# Edits to a minibinder against pyridoxamine 5'-phosphate oxidase

The target was pyridoxamine 5'-phosphate oxidase from Micrococcales.

Target sequence: MAESADDPTDDAELARRVLDDGRYLVLATADGDGNPWPTPVWFAREGRELVWVSRLGTRHSSNVVARSAVGVVVFETPVPVDGRPRAVYAEASAGEVPEPDRERCLAIFDRRSRAEGLGPWPVERVVAPAELRLFHAVVSRFFVLEPDRDVRREVELDL

Starting binder sequence: MSEEERRRLIARAGRLVDELGAAIEAGDEAGAERTIRQILIDASKGFEIAQASLARLEALAEELRGSKHKKALSELHSAVKQLKLDIFIYEH

The predicted pose of the binder on its target:
């Protein structure tokens, strides 16, 4: 039987699995004074880009407009009986998706939605006069926590 | 509409959507139809984001009254999932 390959590392494989299986991320935002606010959002991912939909005027949306630096965690729930709690942490820059990228990012979100039996997401749902907008975060650094160690390690995901 | 009124409508819609899901799982077509009608009466004006989902629910309620029961029930599962996501997006 062929041995497991660690290219990318075991950490990268863990991170991809958690991100691919996850449906919600927790977005850590802060206002201009640094007051933190965590918000769960339903998300889609392609590479380092995380995409979600939120109403304008929500606290996390206002925070992201004021301060683009955000934290992200994707945490598996429910945790399997075997006790393997897994999470991916990220540092990212978030904002409303600018018009030139809207079609591409919406396709990422709609594709994940359709795979879950949801959608459709026509552009009219995420532009004025609708209340919703399309947001994204571009991750600069990913981290994992190893099950047998209490250490977060930075991981490089292949793109 | 005030933010307080919107919050009340969203909370009520969430309860009604849960009731609708339970009726669908039980195969209770009459219960599903009644719950859809209540959702449409109570919640439609407060949920611009959910207008497409509400229109879909209305159409499916008409199909339940007709003779296309199995198709309508299958599509209701998808519609409930989408409306639950719409509510989640509104609330967070």
């Amino acid at each position: 039987m062929a041995e497991s390959a660690d290219d990318p590392t075991d950490d990268a494989e863990l991170a991809r699995r958690v991100l691919d299986d996850g449906r919600y991320l927790v977005l850590a935002t802060a206002d201009g004074d640094g007051n933190p606010w965590p918000t769960p959002v339903w998300f889609a991912r392609e590479g380092r880009e995380l995409v979600w939909v939120s109403r304008l005027g929500t606290r996390h949306s206002s925070n992201v407009v004021a301060r683009s630096a955000v934290g992200v965690v994707v945490f598996e729930t429910p945790v399997p009986v075997d006790g393997r709690p897994r999470a991916v942490y990220a540092e990212a820059s978030a904002g409303e998706v600018p018009e030139p990228d809207r079609e591409r990012c919406l396709a990422i979100f709609d594709r994940r939605s359709r795979a879950e039996g949801l959608g459709p997401w026509p552009v009219e749902r995420v532009v004025a006069p609708a209340e919703l907008r399309l947001f994204h975060a571009v991750v600069s650094r990913f981290f994992v926590l190893e099950p047998d160690r209490d250490v977060r390690r930075e991981v490089e995901l292949d793109l | 509409m005030s933010e307080e009124e919107r919050r009340r409508l969203i909370a009520r819609a969430g309860r009604l959507v849960d009731e609708l899901g339970a009726a669908i799982e039980a195969g209770d077509e009459a219960g599903a139809e009644r719950t859809i009608r209540q959702i449409l009466i109570d919640a439609s004006k407060g949920f611009e984001i959910a207008q497409a989902s509400l229109a879909r629910l209305e159409a499916l309620a008409e199909e339940l009254r007709g003779s296309k029961h199995k198709k309508a029930l299958s599509e209701l599962h998808s519609a409930v999932k989408q409306l639950k996501l719409d509510i989640f997006i509104y609330e967070h």

All structures and binding outcomes described here were computed rather than measured.

## L9A/L85F

Introduced into the starting design, L9A/L85F produced a predicted gain in binding. On binder helix 4, L85 had touched only target W42, whereas phenylalanine also reached L118 and W121, plausibly because its broad ring covered more of this hydrophobic patch. Binder H92 gained a backbone hydrogen bond to target S54, while binder S78 lost its bond to target G117. Position 9, on helix 1, had no lasting contact in either form, but the pairing left the credit unassigned. This variant became the incumbent, the best design so far and the basis for subsequent edits.

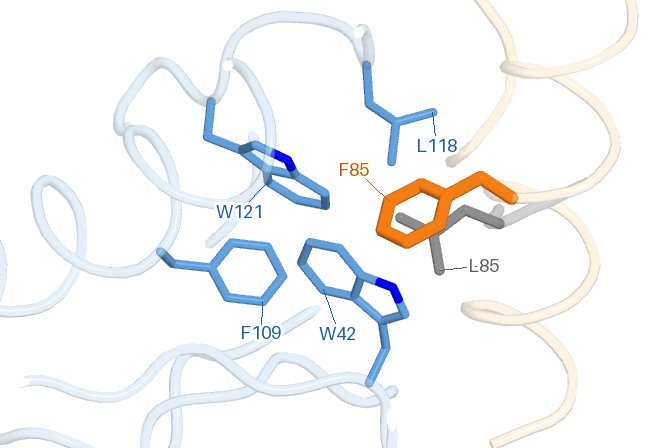
L85F beside target W42, F109, L118 and W121, with the old side chain gray, the new one orange and target residues blue. Throughout, dashed lines are the polar contacts of just the one model drawn; the discussion ignores those that don't recur across predictions.

## F47P

F47P, within binder helix 3, disfavored predicted binding and was discarded. Neither residue steadily touched the target, so contacts did not explain the loss. Proline lacks an amide hydrogen and restricts the backbone, which may have disturbed the local fold.

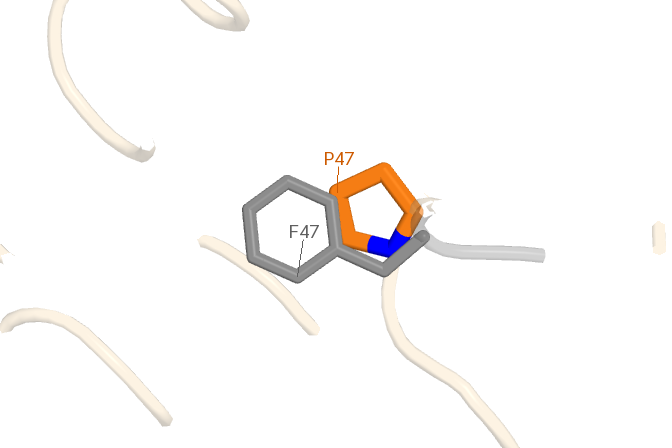
F47P, with no target residue near enough to draw.

## F88M

The modeled complex suggested that F88M loosened binding relative to the incumbent. On helix 4, F88 had rested against target Y24, V41 and W42, and methionine lost V41. The bond from binder H92 to target S54 also disappeared. A flexible chain seemed to fit this partly aromatic surface less well than a phenyl ring, and F88 was retained.

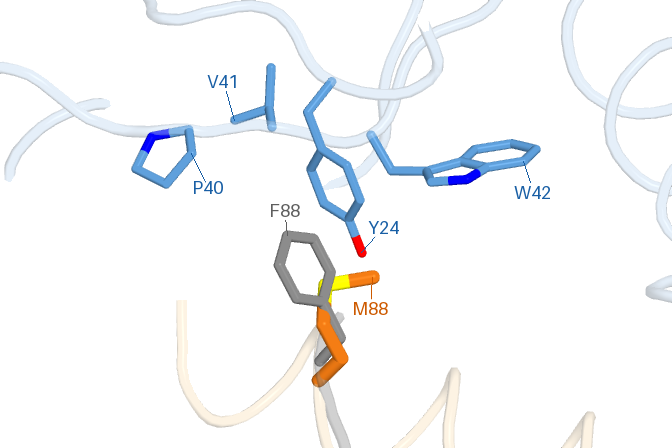
F88M with target Y24, P40, V41 and W42.

## D86E

With D86E, the binder was predicted to hold the target much as the incumbent did. Both acids formed a salt bridge from helix 4 to target R125, suggesting that the charge pair tolerated an extra methylene. The edit was not adopted.

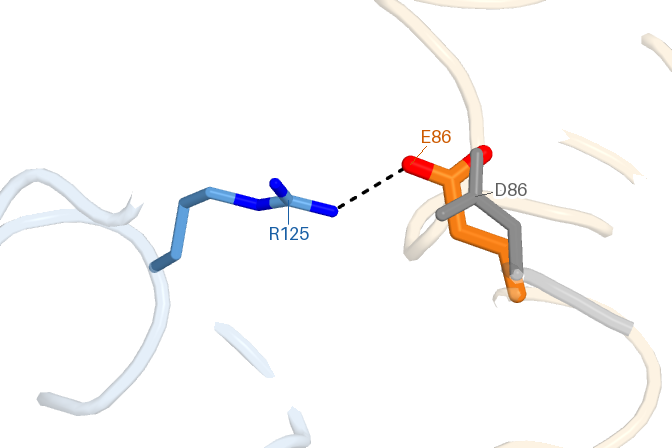
D86E with target R125.

## Y90N

Predicted binding by the Y90N variant trailed far behind that of the incumbent. Near the end of helix 4, Y90 had lain against target R55 and made a backbone hydrogen bond to it. The variant could not be placed reliably on the target, so its contacts were unknown. Small, polar asparagine may have lacked the surface that a ring offers to arginine, and it was rejected.

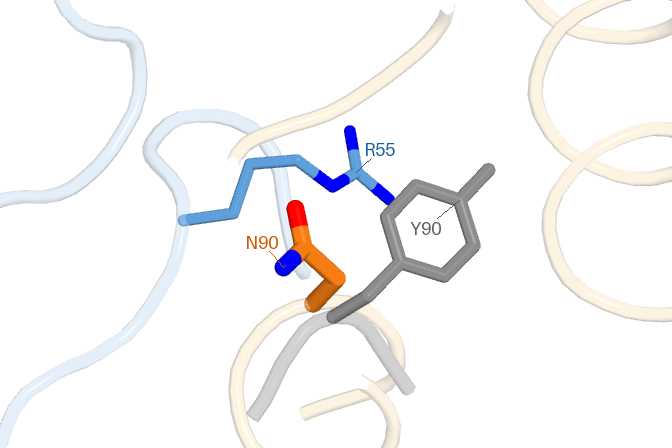
Y90N with target R55.

## I49A/F88V

Made in the incumbent, I49A/F88V produced a large predicted loss in binding and was dropped. On helix 3, I49 had contacted target R55, E131 and L132, with a backbone hydrogen bond to R125, whereas alanine merely grazed R125, E131 and L132. Valine at binder position 88 kept target Y24 but lost V41 and W42. Both smaller side chains probably buried less surface, although their shares of the loss could not be separated.

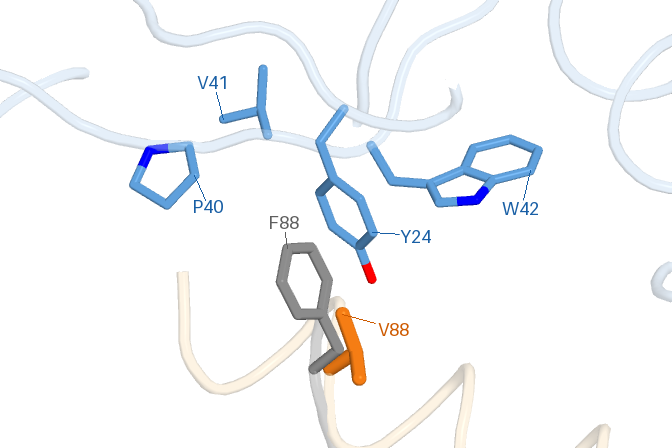
F88V with target Y24, P40, V41 and W42.

## A11E/T35V

A11E/T35V, in binder helices 1 and 2 respectively, favored predicted binding, and both edits entered the incumbent. Neither position made a persistent target contact before or after. An effect on the binder's own fold was conceivable, but the contacts neither explained the gain nor singled out either edit.

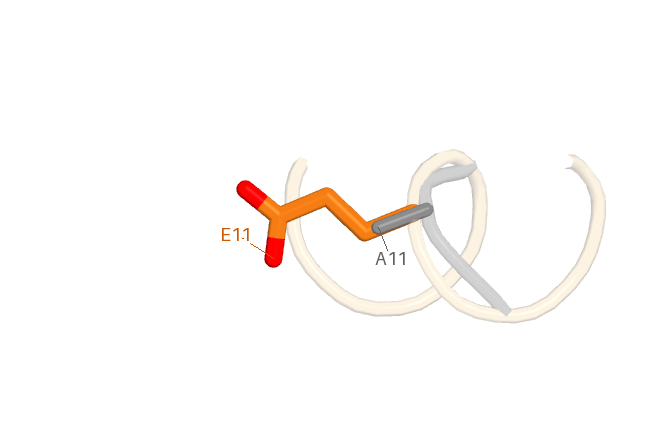
A11E, with no target residue within drawing range.

## S78Q/K81R

Modeling suggested that S78Q/K81R, both on helix 4, left binding essentially unchanged. Glutamine gave up serine's marginal contact with target G117. Arginine preserved lysine's hydrogen bond to the backbone of target E116, but not its contact with L118. Elsewhere, target E131 lost a salt bridge with binder R6 and gained a backbone hydrogen bond with binder F47. Such exchanges may have canceled out, and the incumbent stood.

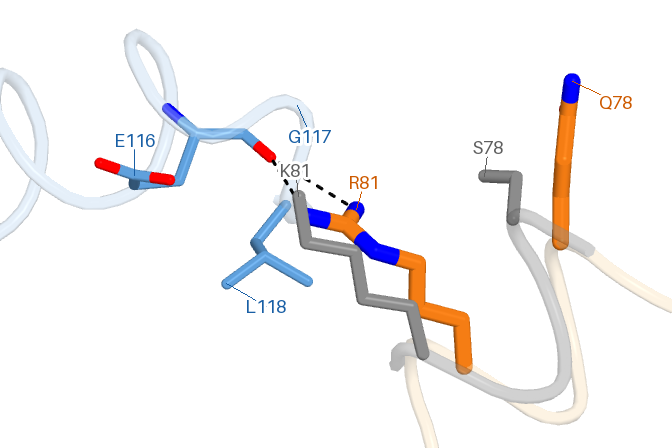
S78Q/K81R with target E116, G117 and L118.

## F85Q/Y90M

With F85Q/Y90M, the binder was predicted to bind far more loosely, and the pair was rejected. Glutamine still touched target L118 and W121 and formed hydrogen bonds to S113 and W121, but lost W42. Methionine kept tyrosine's interactions with target R55 and added E131, while binder I49 lost much of its hold. The new polar contacts apparently could not replace the aromatic rings, though neither edit could be blamed alone.

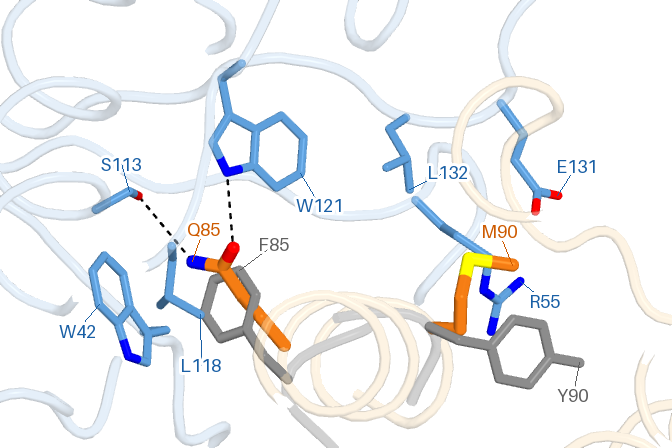
F85Q/Y90M with target W42, R55, S113, L118, W121, E131 and L132.

## F85L

Computed binding by the F85L variant fell far short of the incumbent's. The restored leucine touched target W42 but no longer L118 or W121, and binder F88 also lost target W42. This reversion isolated position 85 and supported the inference that a ring spanning the patch had driven the earlier gain from L9A/L85F. Phenylalanine stayed.

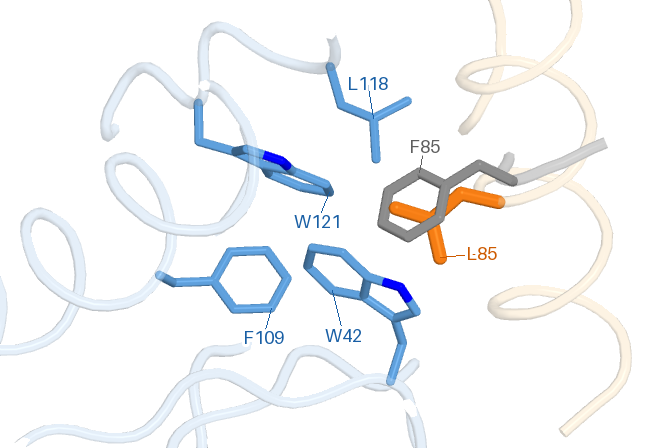
F85L with target W42, F109, L118 and W121.

## H77N

Introduced into the incumbent, H77N produced a gain in predicted binding and was carried forward. This helix 4 position made no stable target contact with either side chain, but the binder shifted on the target. On helix 2, binder L40 now met target P120 and R125 and formed a backbone hydrogen bond to the latter. Binder R6 lost both its salt bridge with target E131 and its potentially repulsive approach to target R55. The benefit probably came from the new pose, although how the edit prompted it was unclear.

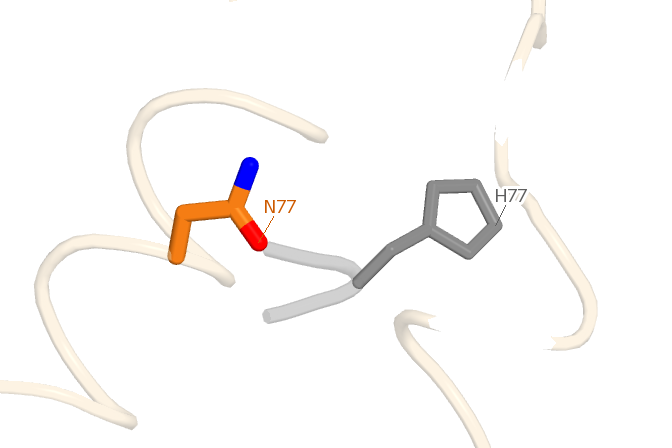
H77N, with the old binder superimposed on the new pose and no target residue close enough to draw.

## R37P

R37P, on helix 2 at the edge of the binding region, had a neutral influence on predicted binding. Arginine had only brushed target P120 and P122, and proline settled against P120. That nonpolar contact may have offset the usual cost of proline in a helix. The edit was not kept.

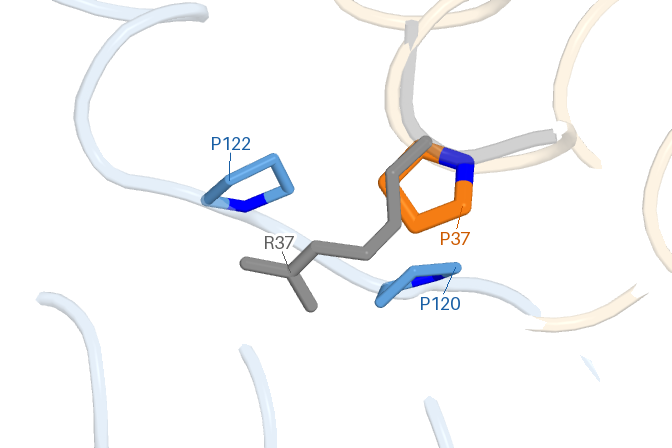
R37P with target P120 and P122.

## K81Y

The modeled complex indicated that K81Y did not appreciably change binding. Tyrosine lost the hydrogen bond to the backbone of target E116, kept contact with L118 and added G117. The bond therefore seemed replaceable by surface contact, but lysine remained in the incumbent.

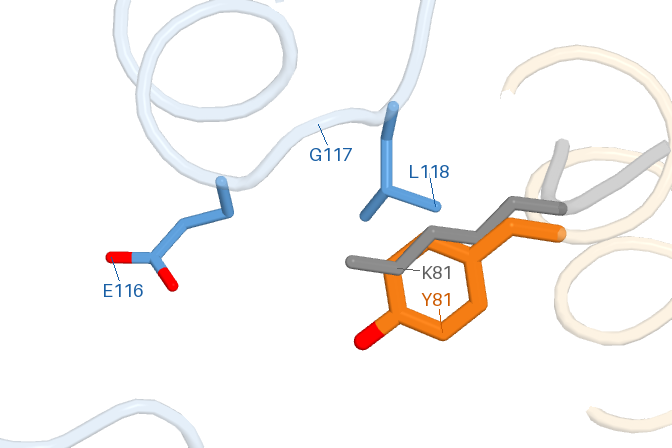
K81Y with target E116, G117 and L118.

## K45M

Carrying K45M, the binder was expected to bind about as tightly as the incumbent. On helix 2, lysine had leaned on target P129, and methionine reached both P129 and A130. The positive charge appeared dispensable and the added contact of little value, so the incumbent was unchanged.

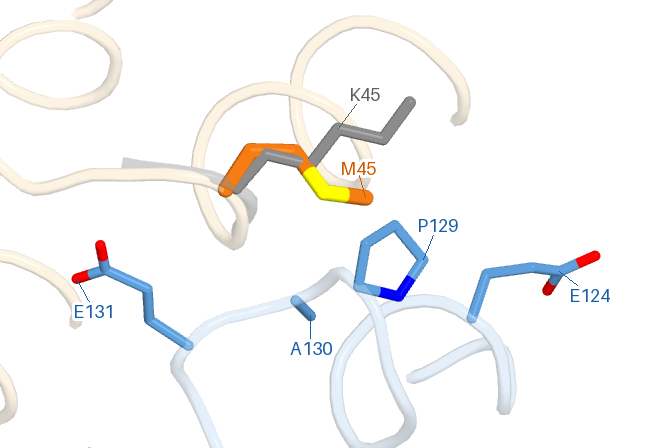
K45M with target E124, P129, A130 and E131.

## G46N

Predicted binding by the G46N variant resembled that of the incumbent. In the loop between binder helices 2 and 3, both residues only skimmed target E131, which binder Y90 now also touched. The position seemed too peripheral for an amide side chain to help, and glycine was retained.

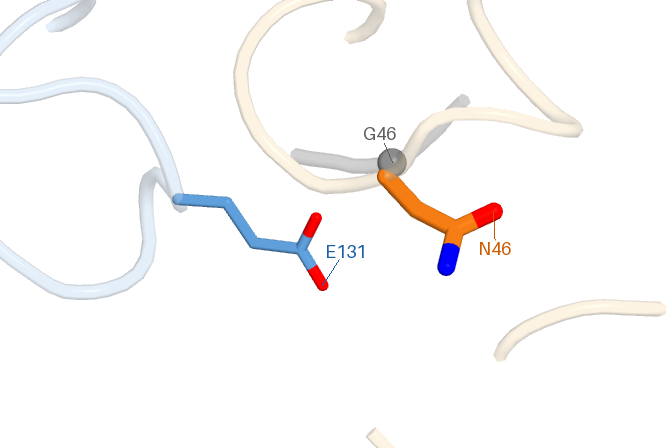
G46N with target E131.

## K45P/F88W

Placed in the incumbent, K45P/F88W produced a large loss in computed binding and was discarded. Proline replaced lysine's contact with target P129 by faint approaches to P129, A130 and E131, and neighboring binder S44 rearranged its contacts. At position 88, phenylalanine had touched only target Y24 in the shifted pose, and tryptophan added P40 and V41. Proline may have distorted helix 2, or the larger ring may have fitted poorly despite its reach; the pairing left this unresolved.

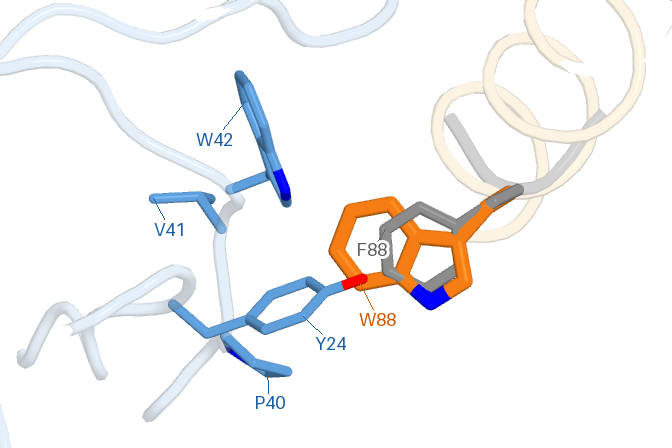
F88W with target Y24, P40, V41 and W42.

## K45R

K45R, within the binding region, neither favored nor disfavored predicted binding and was not adopted. Arginine lay against target P129 as lysine had. Together with K45M, this suggested that several long, flexible side chains could supply that contact.

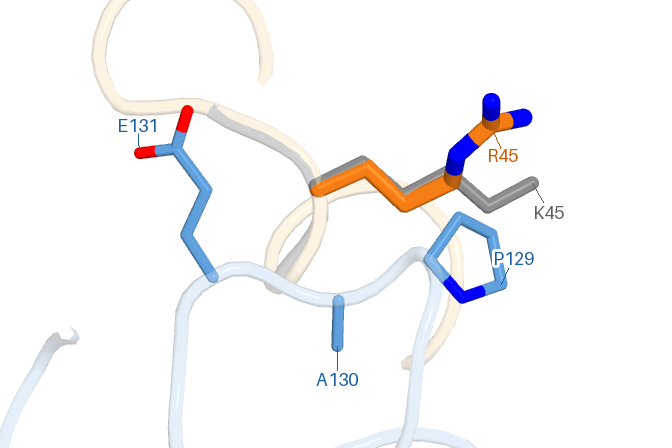
K45R with target P129, A130 and E131.

## L40W/F85E

The model suggested that L40W/F85E loosened binding relative to the incumbent, and the pair was set aside. Tryptophan preserved leucine's interactions with target P120 and R125 and added G119. Glutamate kept target W42 but lost L118 and W121. A charge would be expected to suit that hydrophobic patch poorly, consistent with the other replacements of F85, but the effect of L40W alone remained unknown.

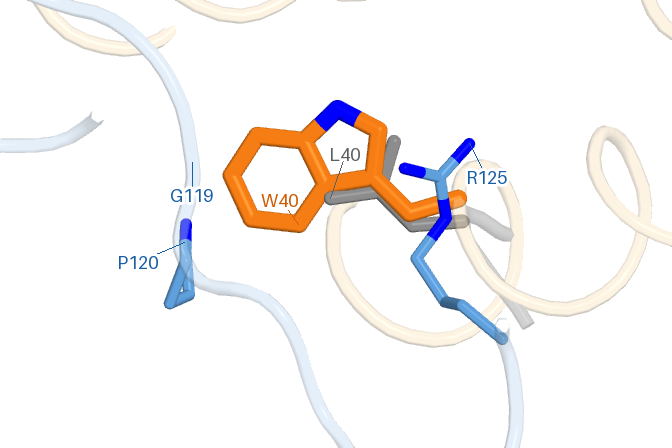
L40W with target G119, P120 and R125.

## L9A/A11E/T35V/H77N/L85F

The best design overall carried L9A/A11E/T35V/H77N/L85F. Its predicted binding was far better than that of the starting design, and its interface was modeled with confidence.

Final binder sequence: MSEEERRRAIERAGRLVDELGAAIEAGDEAGAERVIRQILIDASKGFEIAQASLARLEALAEELRGSKHKKALSELNSAVKQLKFDIFIYEH

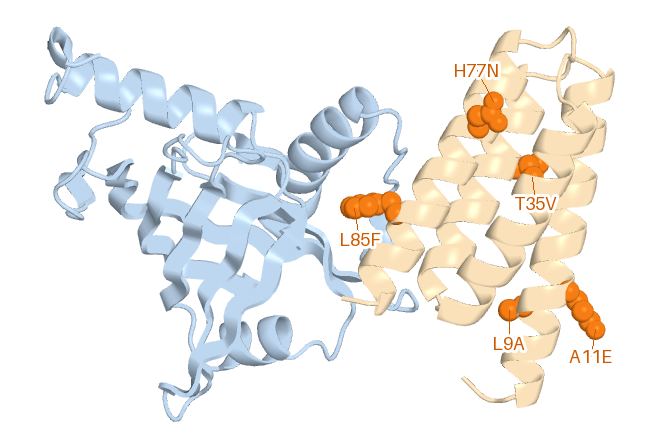
The whole final complex, with the target pale blue, the binder pale orange and side chains that differ from the start as orange spheres.

The predictions favored an aromatic, hydrophobic face on binder helix 4. The clearest preferences were phenylalanine at 85, spanning target W42, L118 and W121, and tyrosine at 90, against target R55 and L132, followed by phenylalanine at 88 beside target Y24. Either acid at binder position 86 could pair with target R125. Binder I89, against target V53, S54 and W121, and binder Q82, bonded to the backbone of target G119, belonged to this face but were never varied.

The favored pose, obtained with asparagine at 77, also set helix 2 against the target's P120–L132 stretch through binder L40, I41, S44 and K45. Binder position 45 accepted lysine, methionine or arginine, and position 81 lysine or tyrosine, with little predicted difference.

The predictions disfavored smaller or polar replacements for the three aromatic residues, proline at 47 and the K45P/F88W pair. They gave little reward for added peripheral contacts, and instead favored keeping the rings seated on their target patches.